# Shaping a minibinder against the antitoxin HicB

The target is HicB, an antitoxin from Piscirickettsia salmonis.

Target sequence: MELKLSYPAKFEEDNEVGGYVVSFRDLPNIFTDGETIEEAMYNARDVLNLLLTEMIADKHTITEPSDIRKSEILIPVSPQVAAPILLHKLRELREYSLAQVARRLNVPYQNYQQIEKGENLTLKRFERAAEAMGARVEIILRFDDEDSIDLASA

Starting binder, 65 residues: MTKEEWEELDEFLEEANKEASKELKAGKKINGIELEKEFPSKRVRVPIYYDEEDGEVKVNYEEIN

The site runs from target Glu95 to Gln114, covering two helical stretches and nearby loops. The binder meets it mainly with its first helix, its third strand and the following loop. Binding is judged here from predicted structures, so every contact and outcome is computed rather than measured.

Each mutant is built on, and compared with, the best design so far: the template.

## 1. How should D54G with K58R rank against the template?

Below it, in the prediction. Binder Arg58, on strand 3, packs on target Pro108 and hydrogen-bonds to Asn111, just as lysine does. Gly54 gives up a loop's faint contact with Asn111. These small differences don't explain the drop.

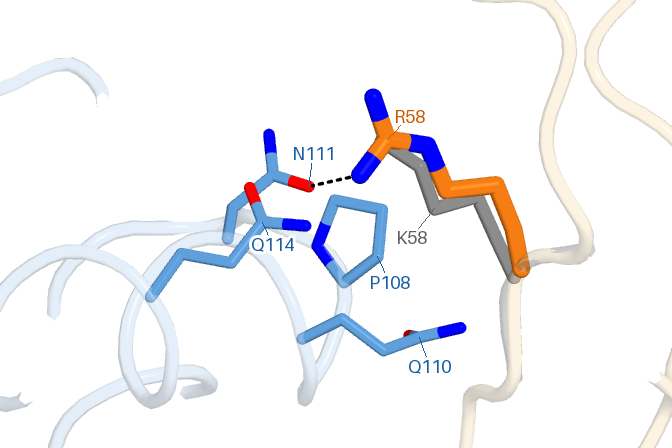
K58R near target Pro108, Gln110, Asn111 and Gln114, with the old side chain gray, the new one orange and the target blue. Only one of the repeated predictions is pictured each time, with dashes for its possible hydrogen bonds; the description keeps to bonds found in a majority of the models.

## 2. Is N17Y bad news for binding?

No, predicted binding improves. This helix 1 position rests against target Gln110 either way, but a ring plausibly offers more surface. Binder Glu14 also gains a hydrogen bond to target Tyr109. This mutant becomes the template.

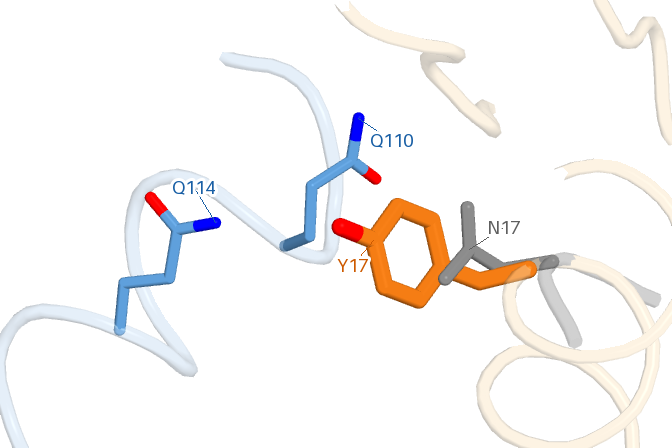
N17Y beside target Gln110 and Gln114.

## 3. Do D10L, L13K, E14I and Y49F weaken or strengthen the grip?

They are predicted to weaken it greatly, leaving no reliable pose. In the template's first helix, Asp10 hydrogen-bonds to the backbone of target Leu98 and Ala99, Leu13 packs on Tyr109, and Glu14 hydrogen-bonds to that tyrosine. Leucine and isoleucine side chains cannot make such bonds, though no single swap can be blamed.

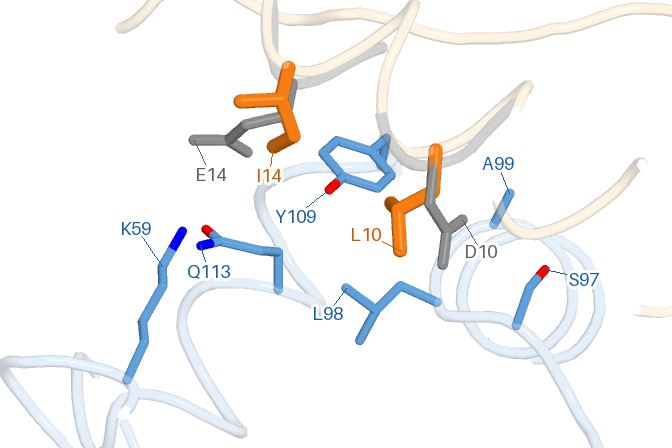
D10L and E14I laid onto the template's pose, near target Leu98, Ala99 and Tyr109.

## 4. Where does V59I rank?

Below the template, by prediction. Binder position 59, on strand 3, uses its backbone to hydrogen-bond with target Tyr109 and Gln110. Isoleucine keeps both bonds and adds packing on Tyr109, so the contacts leave this loss unexplained.

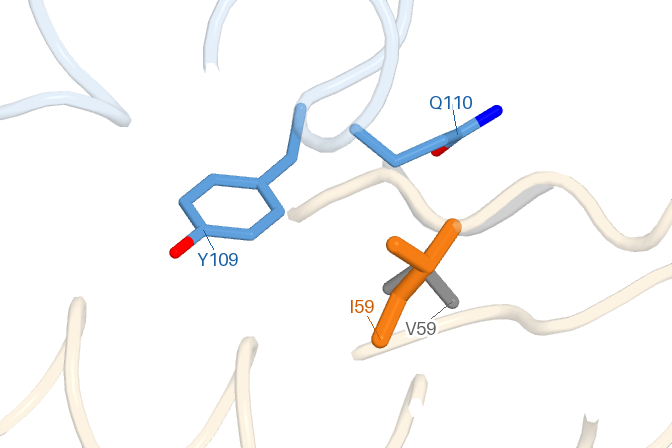
V59I beside target Tyr109 and Gln110.

## 5. Do D10Y, E14I, V57L and Y61K spell trouble?

Yes, predicted binding suffers badly, and no dependable pose emerges. The binder loses the hydrogen-bonding side chains of Asp10 and Glu14, plus the Tyr61 ring that lies on target Ala99 and Arg103. Lysine there might also repel the arginine. Any of these could contribute.

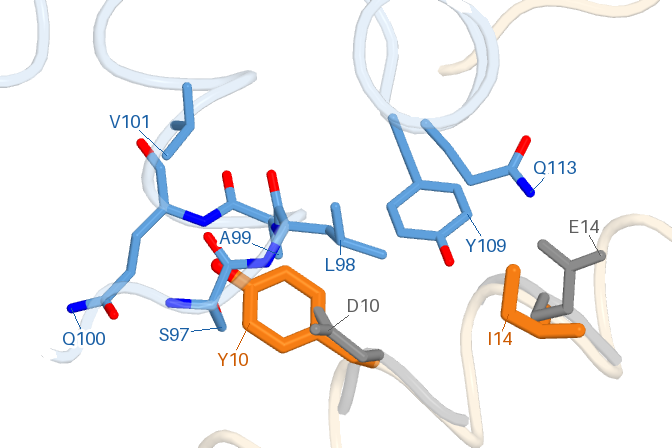
D10Y and E14I laid onto the template's pose, near target Ser97, Leu98, Ala99 and Tyr109.

## 6. Do L9M, Y49G, V57T and V59M loosen or tighten the hold?

They loosen it sharply in the model, which cannot place the binder with confidence. The template's Val57 and Val59 make backbone bonds to target Gln110, while Leu9 and Tyr49 only graze the target. Glycine in strand 2 might unsettle the sheet presenting those valines, but that is a guess.

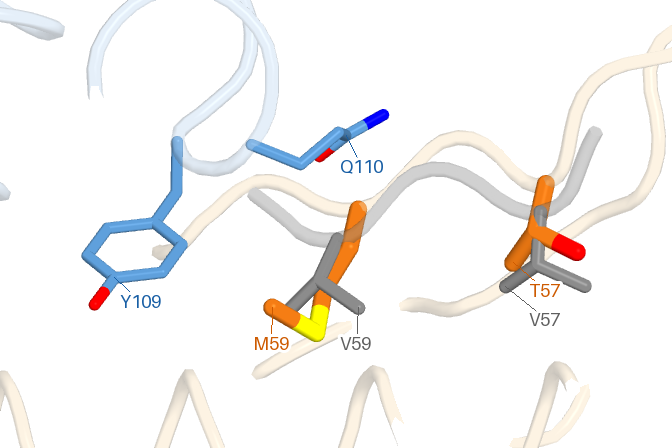
V59M and V57T near target Tyr109 and Gln110.

## 7. How does N60M compare with the template?

It is predicted to rank lower. Binder Asn60, in the loop after strand 3, has no lasting contact, whereas methionine packs on target Val107 and Pro108. However, binder Glu14 lets go of target Tyr109, and Tyr61 loses its bond to the Ala99 backbone. Those losses may outweigh the new packing.

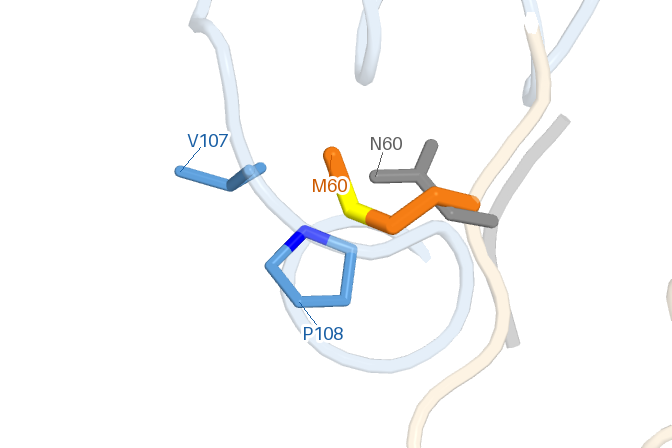
N60M beside target Val107 and Pro108.

## 8. Is Y61W a setback?

No, predicted binding is about unchanged. Like tyrosine, binder Trp61 packs on target Ala99 and Arg103 and hydrogen-bonds to the Ala99 backbone, though its own backbone bond to Arg103 goes. Either ring seems to serve. The template keeps tyrosine.

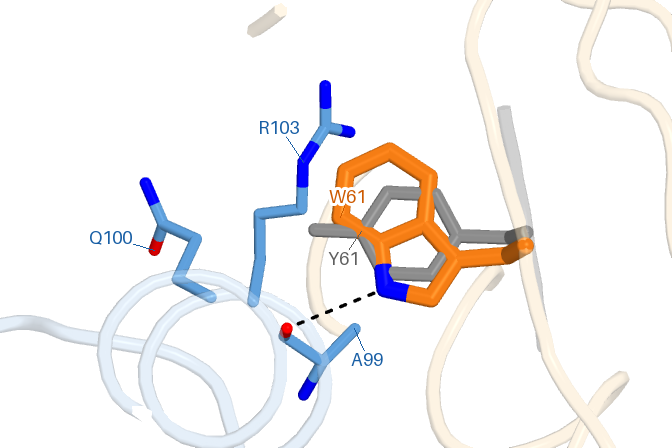
Y61W beside target Ala99, Gln100 and Arg103.

## 9. Does V59L weaken or strengthen binding?

It weakens predicted binding. The backbone bonds to target Tyr109 and Gln110 survive, but binder Glu14 stops packing on Tyr109. Leucine suits strands less well than valine and may subtly shift the fit.

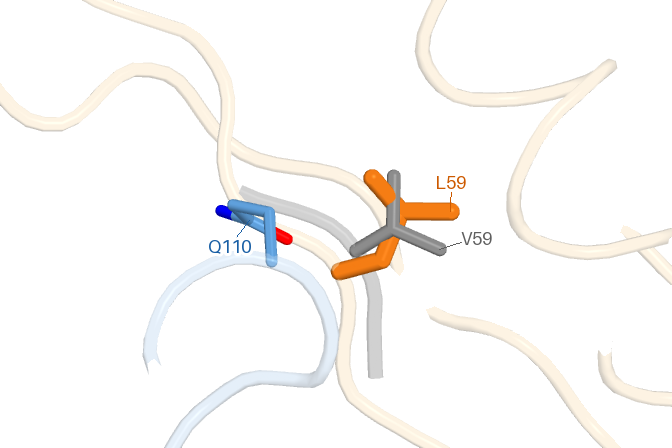
V59L beside target Gln110.

## 10. Where should Y61Q be placed relative to the template?

Beneath it, says the prediction. Binder Gln61 still contacts target Ala99 and Arg103, and its side chain hydrogen-bonds to both. Binder Lys3 gains a salt bridge to target Glu95, but Glu14 loses Tyr109. Since tryptophan holds level here, a broad ring may matter more than extra polar contacts.

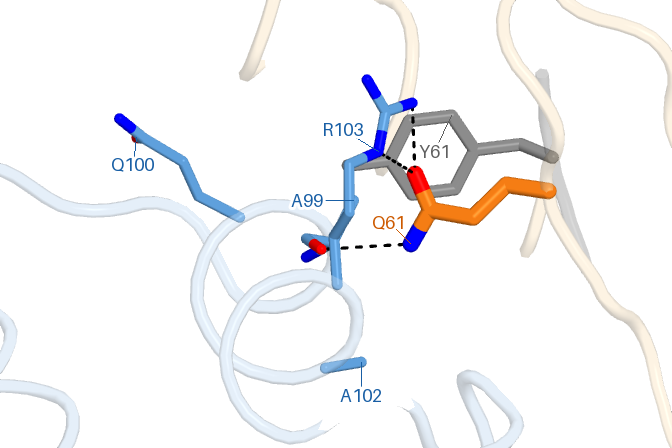
Y61Q beside target Ala99, Gln100, Ala102 and Arg103.

## 11. Are W6D, L13F, K58P and Y61Q bad news?

Yes, predicted binding falls steeply, with no trustworthy pose. The swaps remove binder Trp6's packing around target Gln100, enlarge the residue facing Tyr109, and replace the lysine bonded to Asn111 with strand-disrupting proline. Y61Q is already unfavorable alone, but the others' shares are unknown.

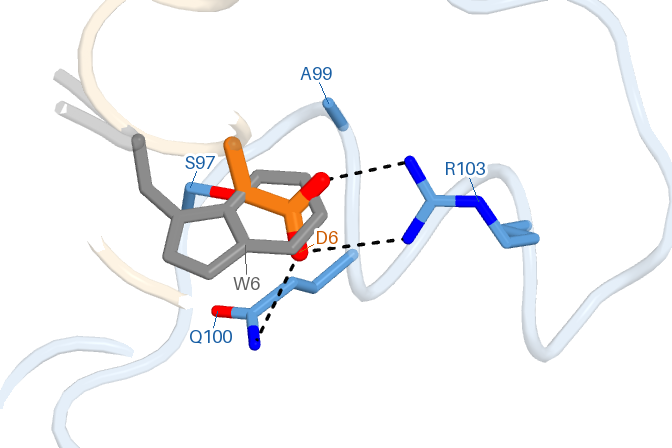
W6D near target Ser97, Ala99, Gln100 and Arg103.

## 12. What do E14N, E56N, K58R and Y61H do to the grip?

They weaken it markedly in the prediction, although the binder still docks. Binder Asn14 hydrogen-bonds to target Gln113 instead of Tyr109, Arg58 misses Asn111, and Asn56 loses a slight touch on Gln114. His61 retains most of tyrosine's contacts. The lost bonds to Tyr109 and Asn111 are plausible culprits.

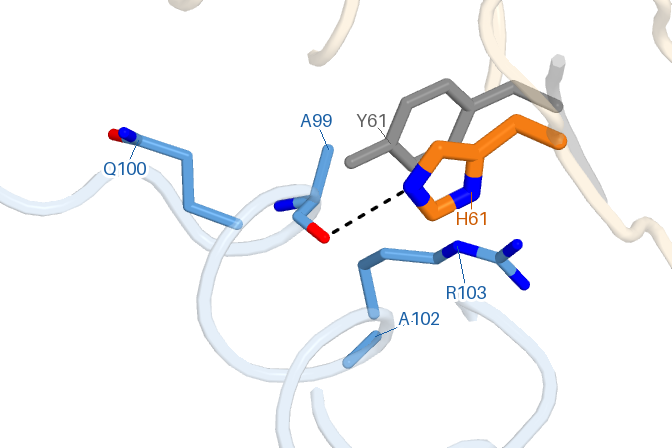
Y61H beside target Ala99, Gln100, Ala102 and Arg103.

## 13. How should V59K rank?

Far below the template, with no convincing predicted pose. This lone swap puts a long, charged side chain where the binder's backbone pairs with target Tyr109. The likely problem is burying that charge at such close quarters.

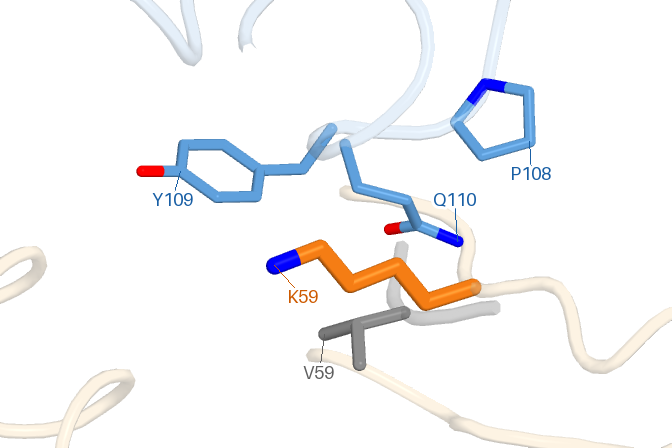
V59K laid onto the template's pose, near target Pro108, Tyr109 and Gln110.

## 14. Do E14I, D54V, V59L and E62G hurt?

Yes, predicted binding drops heavily and the pose becomes uncertain. Binder Ile14 cannot supply glutamate's hydrogen bond to target Tyr109, and V59L is unfavorable by itself. Binder Asp54 and Glu62 merely brush target Asn111 and Arg103, though replacing them could affect the fold.

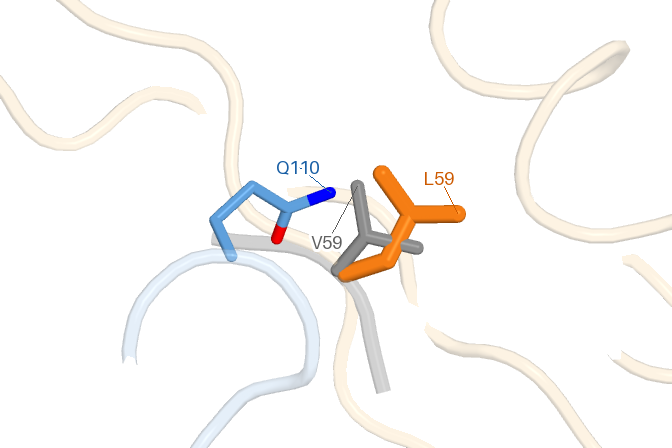
V59L near target Gln110.

## 15. Do N60M and Y61W together weaken or strengthen the hold?

They strengthen it in the prediction, although neither helps alone. Binder Met60 packs on target Val107 and Pro108 while Trp61 covers Ala99 and Arg103. Unlike with N60M alone, the bond from position 61 to the Ala99 backbone survives, as does Glu14's hold on target Tyr109. Binder Leu9 and Leu13 also gain packing on Ala99.

Perhaps tryptophan lets the loop seat methionine without disturbing the rest. The double mutant becomes the template.

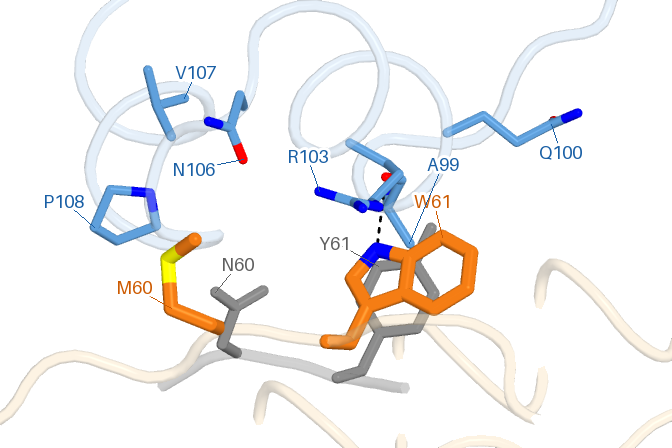
Y61W and N60M beside target Ala99, Arg103, Val107 and Pro108.

## 16. How does V57P rank against the template?

About level, by prediction. Binder Val57 only skims target Gln110 in this template. Proline makes a backbone hydrogen bond to it, while binder Val59 stops packing there. The changes may cancel, and the template keeps valine.

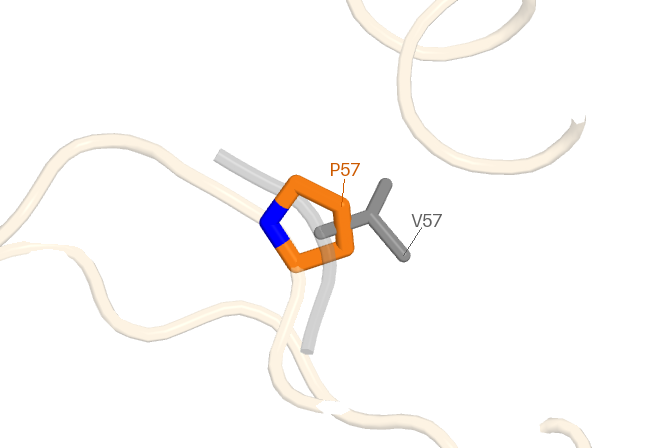
V57P, with no target residue near enough to be drawn.

## 17. Are W6G, K29N, K42E and V59I bad news for binding?

No, predicted binding rises. Binder Gly6 trades tryptophan's packing on target Gln100 for a backbone bond to Ser97. Binder Met1 now contacts Gln100, and Lys3 packs on target Glu95, so removing bulk may let the binder's N-terminal end settle closer.

Binder Ile59 keeps valine's contacts, and positions 29 and 42 make no steady ones. No swap can take sole credit, especially as V59I loses ground alone on an earlier template. All four carry into the new template.

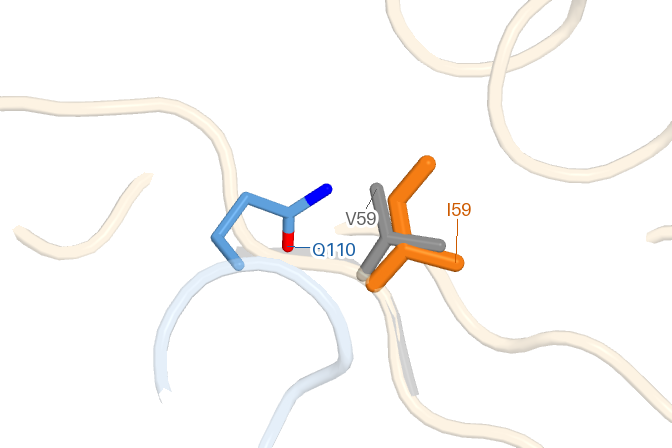
V59I beside target Gln110.

## 18. Do E7K, D10S, E56Y and I59E loosen or tighten the grip?

They loosen it severely in the model, and no credible pose remains. Binder Ser10 is shorter than aspartate and lacks its charge for binding the backbone of target Leu98 and Ala99. Glu59 brings a charge where lysine also fares badly. Binder Glu56's bond to target Gln114 is at stake too, so the causes cannot be separated.

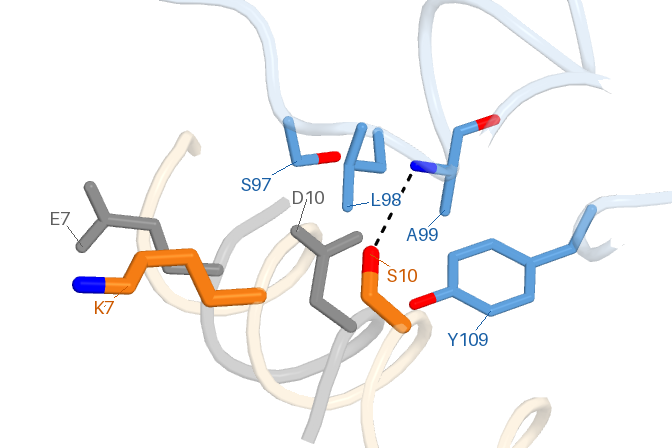
D10S and E7K near target Ser97, Leu98, Ala99 and Tyr109.

## What this target wants

The best design is mutant 17, carrying W6G, N17Y, K29N, K42E, V59I, N60M and Y61W. It has a confidently modelled interface and is predicted to bind far better than the start.

Final sequence: MTKEEGEELDEFLEEAYKEASKELKAGKNINGIELEKEFPSERVRVPIYYDEEDGEVKIMWEEIN

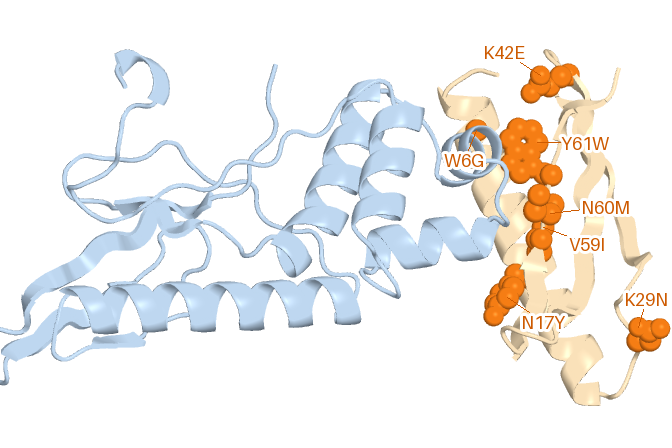
The final complex, with the target pale blue, the binder pale orange and side chains changed from the start as orange spheres.

On helix 1, the predictions favor binder Asp10 against the backbone of target Leu98 and Ala99, Leu13 and Glu14 around Tyr109, and tyrosine at 17 over Gln110. The case for the first three is indirect, because they only change alongside other swaps. Binder position 6 need not be bulky, at least in the final combination.

On strand 3, they favor a compact, branched hydrophobic residue at 59, whose backbone pairs with target Tyr109. Valine works, as does isoleucine in the final setting. Next door, binder Lys58 reaches target Asn111. In the following loop, they favor a large aromatic at 61 against target Ala99 and Arg103, with methionine at 60 on Val107 and Pro108 paying off only beside tryptophan.

The predictions argue against charge or leucine at binder position 59, glutamine at 61, and combinations that strip the hydrogen-bonding side chains from Asp10 or Glu14.